# Antibody mutations at the surface of a PadR regulator

The target is a PadR-family transcriptional regulator: MAKSTTLLQGTLDLLILHSLGRGPLHGYAIAQTIHLLSDEVLTVEEGSLYPALYRLELDGALSSSWGLSENNRKAKYYEITRRGRKLIADQHQAWDRLSAAVDRVLARQPQ

The starting antibody Fv, each chain numbered sequentially: VH: QVQLVQSGAEVKKPGASVKVSCKASGYTFTNYYISWVRQAPGQGLEWMGVINSYGYTHYAQKLQGRVTMTTDTSTSTAYMELRSLRSDDTAVYYCARVDNYFLAVWGQGTTVTVSS VL: DIQMTQSPSSLSASVGDRVTITCRASEDIYNMLSWYQQKPGKAPKLLIYAADKLQTGVPSRFSGSGSGTDFTLTISSLQPEDFATYYCQQLFLPSTFGQGTKLEIK

Predicted starting complex, target first:
Amino acid sequence: MAKSTTLLQGTLDLLILHSLGRGPLHGYAIAQTIHLLSDEVLTVEEGSLYPALYRLELDGALSSSWGLSENNRKAKYYEITRRGRKLIADQHQAWDRLSAAVDRVLARQPQ
Amino acid sequence: QVQLVQSGAEVKKPGASVKVSCKASGYTFTNYYISWVRQAPGQGLEWMGVINSYGYTHYAQKLQGRVTMTTDTSTSTAYMELRSLRSDDTAVYYCARVDNYFLAVWGQGTTVTVSS
Amino acid sequence: DIQMTQSPSSLSASVGDRVTITCRASEDIYNMLSWYQQKPGKAPKLLIYAADKLQTGVPSRFSGSGSGTDFTLTISSLQPEDFATYYCQQLFLPSTFGQGTKLEIK
Repeated sequence: MAKSTTLLQGTLDLLILHSLGRGPLHGYAIAQTIHLLSDEVLTVEEGSLYPALYRLELDGALSSSWGLSENNRKAKYYEITRRGRKLIADQHQAWDRLSAAVDRVLARQPQ
Repeated sequence: QVQLVQSGAEVKKPGASVKVSCKASGYTFTNYYISWVRQAPGQGLEWMGVINSYGYTHYAQKLQGRVTMTTDTSTSTAYMELRSLRSDDTAVYYCARVDNYFLAVWGQGTTVTVSS
Repeated sequence: DIQMTQSPSSLSASVGDRVTITCRASEDIYNMLSWYQQKPGKAPKLLIYAADKLQTGVPSRFSGSGSGTDFTLTISSLQPEDFATYYCQQLFLPSTFGQGTKLEIK
């Protein structure tokens, strides 16, 4: 669980940015999108989600504005920026290197 | 031993500018963000803005256009400049290190007095 | 901007009392709230982050609760060093503080 928590945090930023590829979403919708796209395997808690949104917005990867949710209540919507799209590429590349390295270890015999 | 040490008190006239420094020590400066908060005499805390390790900023709407926050990573120092000073800018100005999103470590404060 | 309203503005209490201070947000801020203590002439000190998480080195008599729009800071048994002004802060950008609650000795 500690390894998956560390990996999930780095992975969470990538997943958040990816979920916004088709337009702005409020935070709950971002979590629902990640949950749905993972075939309901990934559940993003509020305690992880909003700190990540804060960091991404401050880092310039997201911008935010107020809008009405599907429940007709005010919600803060997040939109990916040009910097955010560049960050997807960088983080996806880092994920590809990590996942390939893990696969190599698991496929090889210890000596 | 994490410390934020701010520059000394300033007295300014209306219309002038002030630049307050905040020197960090005891941690890797570029791993954390710096926020600025001010407090007018007898008043509450007022958030001014935040700057990340890449130089991106978010400012309070009230101060947009009058405030500039910068950093110098070679000296581990953050700066806040407030222009076109008014008497109601008289306050103690604090810098604070942002841990995730909350303000865990604070400087000692810098008193800025704006008087005609 | 999200407005934060603290209650009460001031409070008198005796050592040993249980004290409750509240903070209300104008919008849903989930758990994006912190509490600070400030003594005269000193910088603020972080007490609680993420609405209910105790900062390292803060005594366990301090606790936070709430989510959404309504938040509470509780001091279970007031000590002499707890007389100070308390602030909440909402942590979405741009951030805002409550107006403060001054806790005085009775």

No antibody here has been made or tested; all structures and binding effects are computed predictions.

## Step 1

What does heavy-chain p.Asn52Ser + light-chain p.Leu91Ile do to the starting design?

Predicted affinity holds about level, and the start remains the parent. Serine keeps asparagine's contact with target Leu58 but loses its hydrogen bond to Asp59. Isoleucine rests against target Tyr54, which leucine only grazed, and heavy-chain Tyr54 and light-chain Met32 add packing. Losses and gains may cancel.

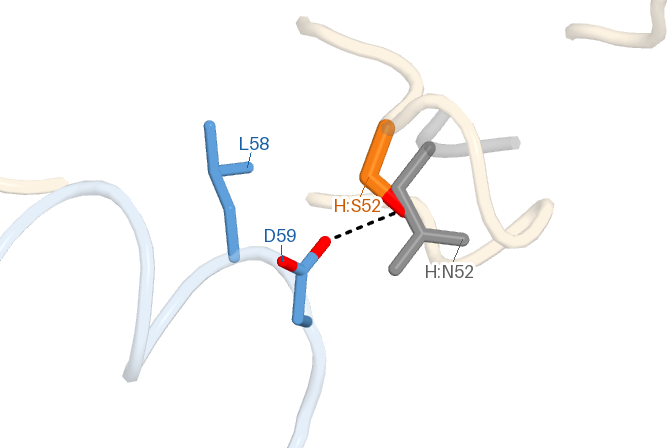
Heavy-chain p.Asn52Ser beside target Leu58 and Asp59, with the old side chain gray, the new orange and target residues blue. The close-ups each come from a single predicted structure, whose polar contacts are dashed; a bond that most other predictions lack is treated as absent in the text.

## Step 2

What about heavy-chain p.Asn52His + p.His58Leu + light-chain p.Met32Tyr + p.Phe92Glu?

Predicted affinity falls sharply, and the parent stays. The model cannot place this variant reliably, so we can only reason from the old contacts. Heavy-chain Asn52 and His58 hydrogen-bond to target Asp59 and the Glu57 backbone, while light-chain Met32 and Phe92 lie against target Tyr50. Disturbing both patches together may be too much.

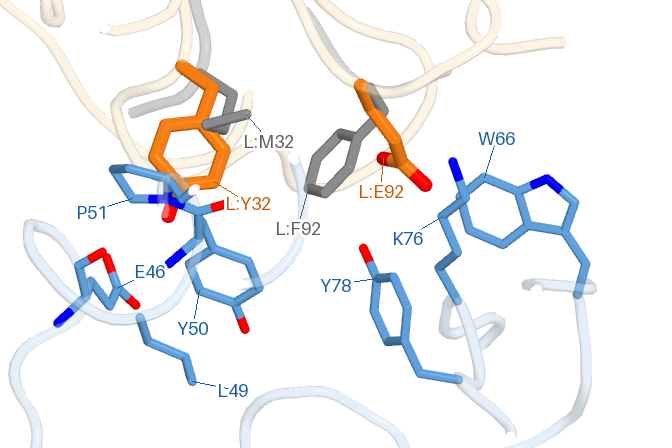
Light-chain p.Met32Tyr + p.Phe92Glu, laid onto the parent's pose, near target Tyr50, Trp66 and Lys76.

## Step 3

How does the antibody respond to heavy-chain p.Asn52Trp + p.Tyr56Ile?

It is predicted to bind far more weakly, with no trustworthy structure, and both mutations are dropped. Tryptophan is much bulkier than the asparagine that fits beside target Leu58 and Asp59. Isoleucine replaces a ring lying against target Asp59 and Arg83. Greasy side chains may suit this charged patch poorly.

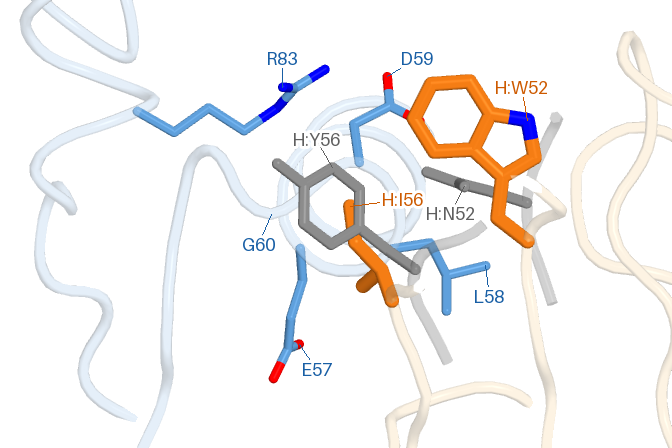
Heavy-chain p.Asn52Trp + p.Tyr56Ile near target Leu58, Asp59 and Arg83.

## Step 4

What follows from heavy-chain p.Tyr56Trp + p.Asn100Arg + p.Tyr101Ser + light-chain p.Phe92Gln?

Predicted affinity falls steeply, the binding geometry is uncertain, and the parent stands. Serine and glutamine remove two rings: heavy-chain Tyr101, on target Pro51 and Tyr54, and light-chain Phe92, on target Tyr50 and Lys76. Tryptophan adds bulk beside target Asp59, and arginine adds charge where asparagine skimmed target Tyr54. Any of these could contribute.

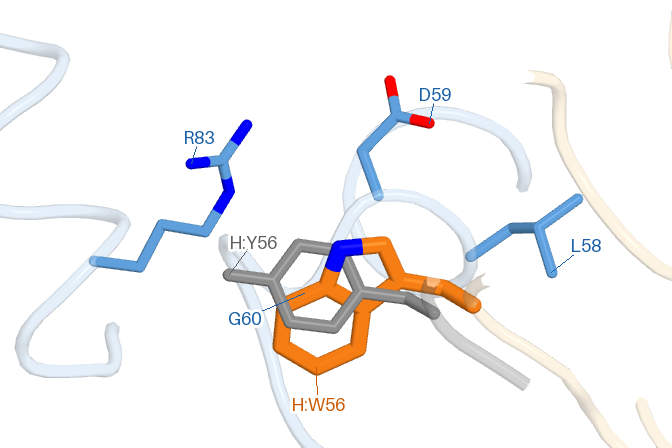
Heavy-chain p.Tyr56Trp near target Asp59 and Arg83.

## Step 5

What should we expect from heavy-chain p.His58Gln + light-chain p.Met32Ile?

The variant is predicted to bind more weakly and is set aside. Histidine lies against target Glu57 and Leu58 and hydrogen-bonds to the Glu57 backbone; flexible glutamine hardly reaches either. Isoleucine preserves methionine's contact with target Tyr50, and heavy-chain Asn100 gains one with target Pro51. That makes the missing histidine the likelier cause, though it is not isolated.

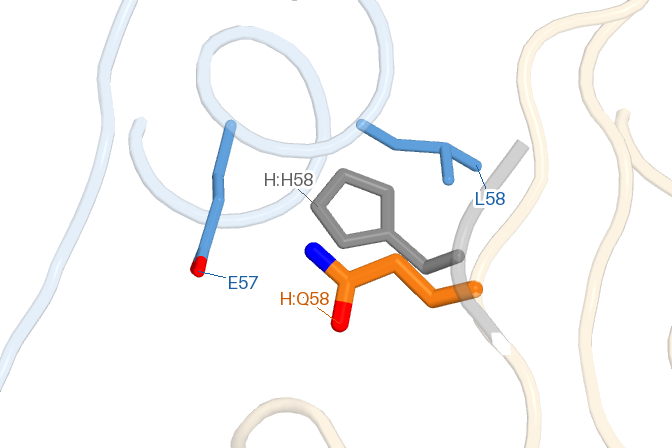
Heavy-chain p.His58Gln beside target Glu57 and Leu58.

## Step 6

Where does heavy-chain p.Asn52Met + light-chain p.Tyr30Phe take us?

Predicted affinity falls a long way, no dependable pose emerges, and we keep the parent. Each mutation removes a hydrogen-bonding group: the asparagine amide that meets target Asp59, and the tyrosine hydroxyl that meets target Tyr50. Since step 1 tolerated losing the Asp59 bond, methionine's length or the missing hydroxyl may matter more.

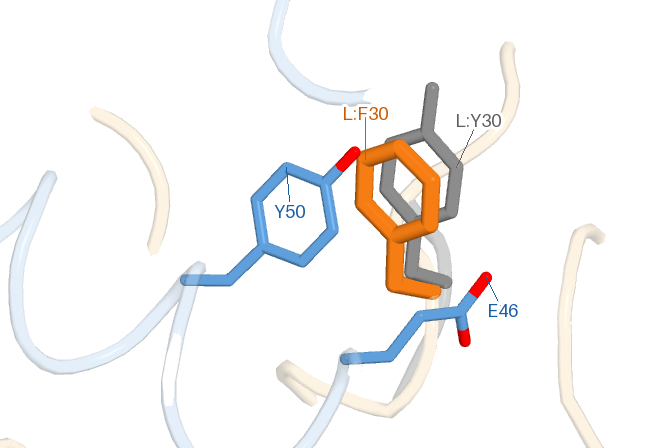
Light-chain p.Tyr30Phe, laid onto the parent's pose, beside target Glu46 and Tyr50.

## Step 7

And heavy-chain p.Tyr56Asn + light-chain p.Tyr30His?

Predicted affinity rises, and this pair becomes the parent. In CDR-H2, asparagine trades tyrosine's packing on target Asp59 and Arg83 for a hydrogen bond to the Asp59 backbone. In CDR-L1, histidine keeps the packing on target Glu46 and Tyr50 and hydrogen-bonds to both, where tyrosine bonded only to Tyr50. Compact polar groups seem to suit both sites, although their contributions cannot be separated.

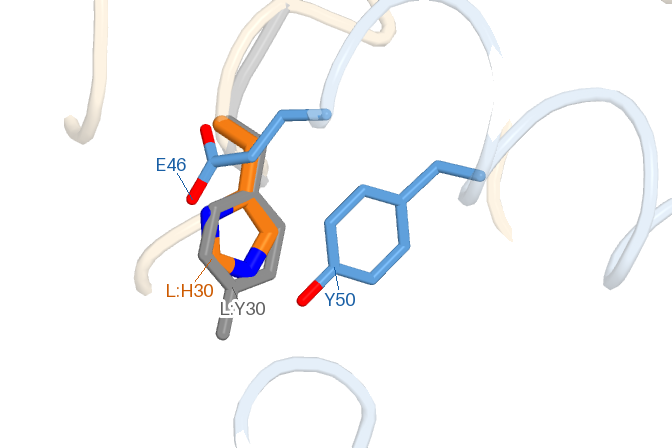
Light-chain p.Tyr30His beside target Glu46 and Tyr50.

## Step 8

What happens in CDR-L3 with light-chain p.Phe92Val + p.Leu93Val?

This version is predicted to bind more weakly, so neither valine is kept. Val92 still meets target Lys76 but loses Tyr50. Val93 retains target Tyr54, Leu58 and the backbone hydrogen bond to Lys76, but loses Glu57. Heavy-chain Asn52 also stops packing against target Leu58. The shorter side chains probably leave gaps.

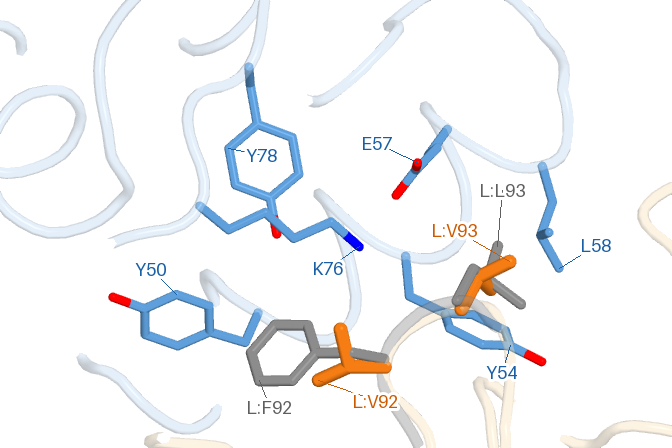
Light-chain p.Phe92Val + p.Leu93Val near target Tyr50, Tyr54, Glu57 and Lys76.

## Step 9

How does heavy-chain p.Tyr54Asp + light-chain p.Met32Leu + p.Leu91Tyr + p.Leu93Asn fare?

Predicted affinity falls heavily, the complex cannot be modelled with confidence, and the parent is retained. Heavy-chain Tyr54 only brushes target Arg83, but the light-chain trio surrounds target Tyr54. Met32 also covers target Tyr50 and Pro51, and Leu93 covers Glu57 and Leu58. Reshaping all three, with a large ring at 91, may spoil that fit.

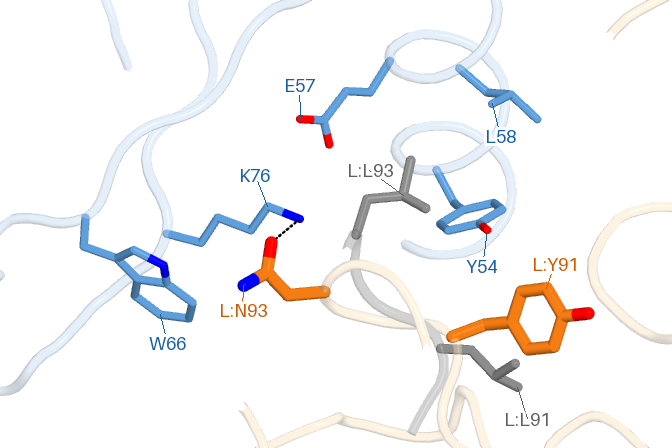
Light-chain p.Leu91Tyr + p.Leu93Asn near target Tyr54, Glu57, Leu58 and Lys76.

## Step 10

What comes of heavy-chain p.Tyr33Leu + p.Asn52Tyr?

The antibody is predicted to bind much more weakly, in an unresolved orientation, and the pair is discarded. Both original residues rest on target Leu58. Tyr33 also hydrogen-bonds to target Asp59, and Asn52, in this parent, to the Leu58 backbone. Leucine cannot supply the first bond, and tyrosine may crowd position 52.

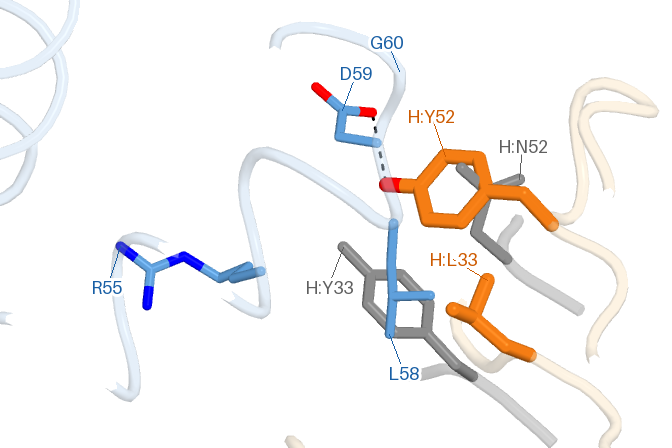
Heavy-chain p.Tyr33Leu + p.Asn52Tyr near target Leu58 and Asp59.

## Step 11

What is the effect of heavy-chain p.Tyr101Arg + light-chain p.Asp28Val?

Predicted affinity falls, leaving the parent in place. Arginine touches target Pro51 and Tyr54 just as tyrosine does, and light-chain position 28 has no stable contact either way. Yet heavy-chain Tyr33 and Asn52 lose their hydrogen bonds to target Asp59 and the Leu58 backbone. Perhaps a flat ring seats the heavy chain better than a flexible, charged side chain.

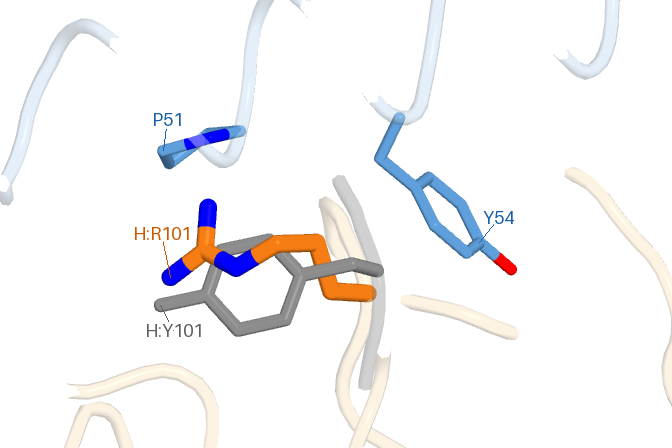
Heavy-chain p.Tyr101Arg beside target Pro51 and Tyr54.

## Step 12

What do we get from heavy-chain p.Thr57Ala + p.Val98Ile?

We get a new parent, predicted to bind more tightly. Neither threonine nor alanine at 57 holds a lasting contact, and both valine and isoleucine at 98 lie against target Tyr54. Isoleucine's extra carbon might fill the space better, but the contacts do not explain the gain.

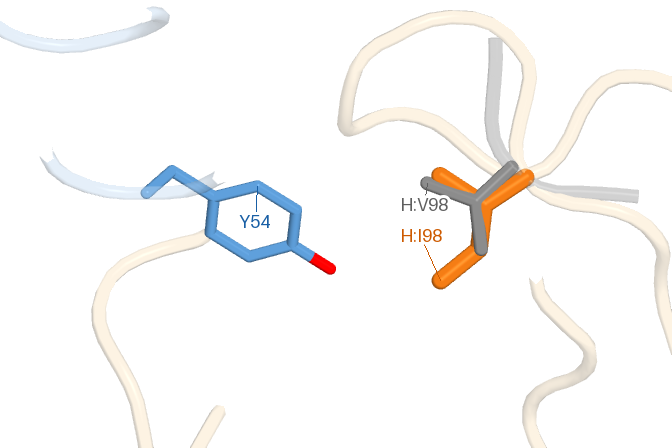
Heavy-chain p.Val98Ile beside target Tyr54.

## Step 13

How about heavy-chain p.Ile98Phe + light-chain p.Leu93His?

Predicted affinity falls sharply, and both are rejected. Phenylalanine still meets target Tyr54. Histidine keeps target Tyr54, Glu57 and the backbone bond to Lys76, but loses Leu58. Although heavy-chain His58 gains a bond to the target Leu58 backbone, heavy-chain Tyr101 and light-chain Met32 both lose target Tyr54. The new rings may be displacing their neighbours.

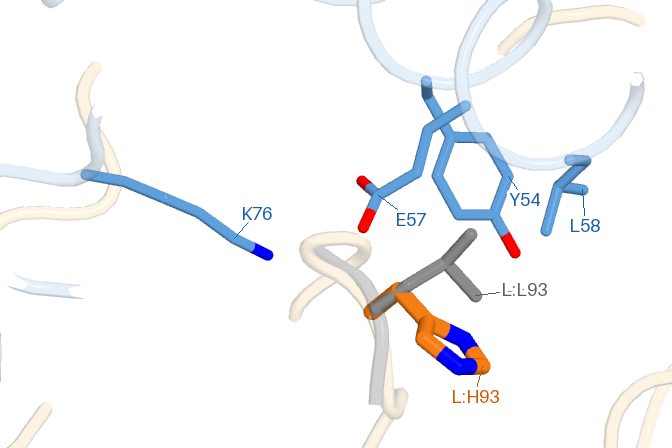
Light-chain p.Leu93His near target Tyr54, Glu57, Leu58 and Lys76.

## Step 14

What results from heavy-chain p.Tyr54Glu + p.Ile98Leu + light-chain p.Asn31Gly + p.Leu93Asp?

Predicted affinity rises, and all four enter the parent. Heavy-chain Glu54 forms a salt bridge with target Arg83, where tyrosine had no stable contact. Light-chain Asp93 leaves leucine's place on target Tyr54, Glu57 and Leu58 for a salt bridge with Lys76 and a hydrogen bond to Trp66.

Light-chain Phe92 gains target Trp66 and a backbone bond to Lys76, while light-chain Leu91 settles against target Tyr54. Heavy-chain Leu98 only grazes that tyrosine, and light-chain Gly31 gives up a faint touch on target Gly47. Charge pairing is a plausible explanation, but no mutation is isolated.

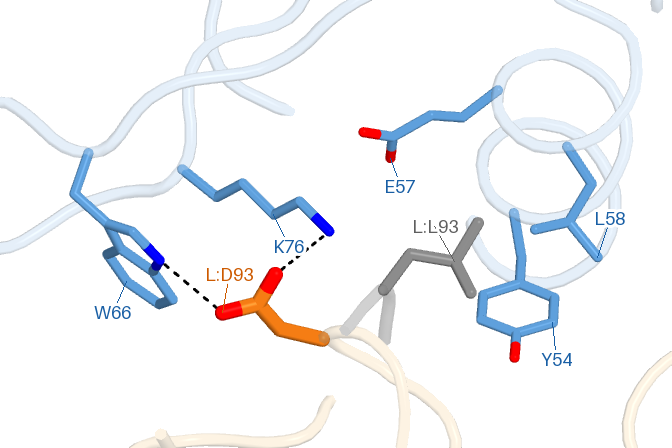
Light-chain p.Leu93Asp near target Tyr54, Trp66 and Lys76.

## Step 15

What does light-chain p.Leu91Val + p.Phe92Ile do?

The result is predicted to bind far more weakly and is not kept. Valine preserves the contact with target Tyr54. Isoleucine keeps the backbone bond to target Lys76 but loses phenylalanine's packing on Tyr50, Trp66 and Lys76. Light-chain Pro94 also loses its backbone bond to target Tyr54. Some packing appears elsewhere, but as in step 8, the ring seems hard to replace.

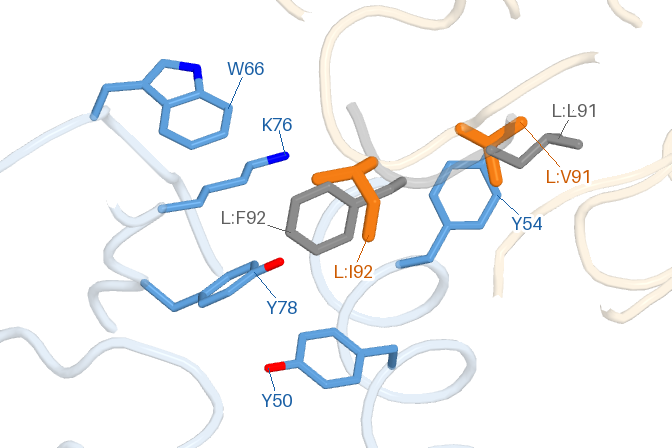
Light-chain p.Leu91Val + p.Phe92Ile near target Tyr50, Tyr54, Trp66 and Lys76.

## Step 16

What happens with heavy-chain p.Asn52Arg + p.Leu98Asn?

Predicted affinity falls steeply, and the parent stands. Arginine turns the hydrogen bond with target Asp59 into a salt bridge, and Asn98 hydrogen-bonds to target Tyr54. However, heavy-chain Glu54 loses target Arg83, light-chain Leu91 and Phe92 lose target Tyr54 and Trp66 respectively, and light-chain Asp93 approaches the like-charged target Glu57. The local gains apparently come with a costly rearrangement.

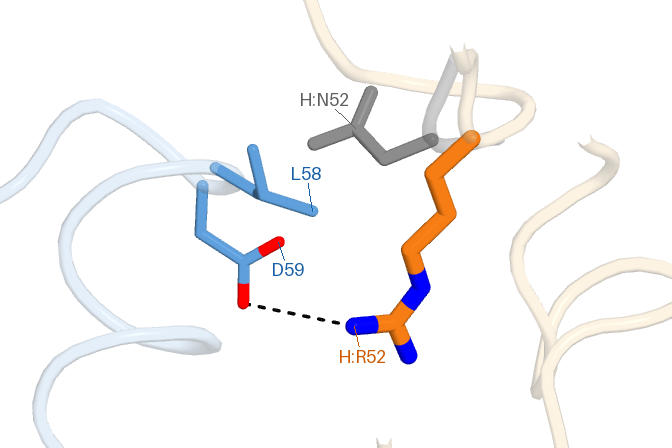
Heavy-chain p.Asn52Arg beside target Leu58 and Asp59.

## What does this target want?

The best design comes from step 14 and is predicted to bind far more tightly than the start, with a confidently modelled interface. It carries heavy-chain p.Tyr54Glu + p.Tyr56Asn + p.Thr57Ala + p.Val98Leu + light-chain p.Tyr30His + p.Asn31Gly + p.Leu93Asp.

Its sequence: VH: QVQLVQSGAEVKKPGASVKVSCKASGYTFTNYYISWVRQAPGQGLEWMGVINSEGNAHYAQKLQGRVTMTTDTSTSTAYMELRSLRSDDTAVYYCARLDNYFLAVWGQGTTVTVSS VL: DIQMTQSPSSLSASVGDRVTITCRASEDIHGMLSWYQQKPGKAPKLLIYAADKLQTGVPSRFSGSGSGTDFTLTISSLQPEDFATYYCQQLFDPSTFGQGTKLEIK

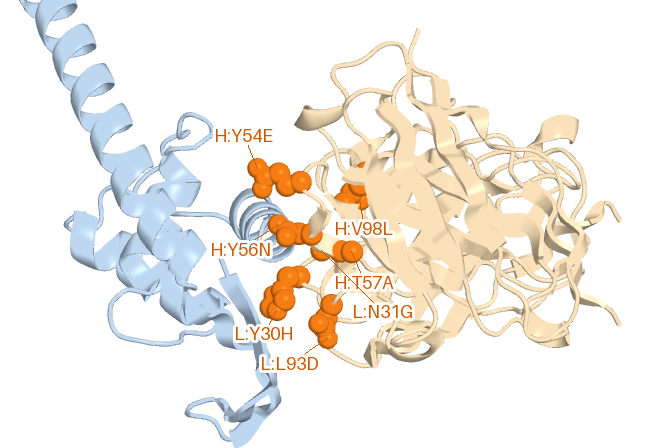
The final complex, with the target pale blue, the antibody pale orange and side chains that differ from the start as orange spheres.

The predictions favor hydrophobic and aromatic cover for target Tyr50, Pro51, Tyr54 and Leu58, supplied by heavy-chain Tyr33, Val50, His58 and Tyr101 and light-chain Met32, Leu91 and Phe92. Around it they favor acids: heavy-chain Glu54 for target Arg83, and light-chain Glu27 and Asp93 for target Lys74 and Lys76, beside Trp66. Hydrogen-bonding side chains complete the fit, with heavy-chain Tyr33, Asn52 and Asn56 at target Asp59 and light-chain His30 at target Glu46.

Because mutations always came in groups, the warnings are inferences. The predictions disfavor enlarging heavy-chain Asn52, replacing the rings of heavy-chain His58, heavy-chain Tyr101 or light-chain Phe92, and putting anything but a modest aliphatic side chain at heavy-chain position 98.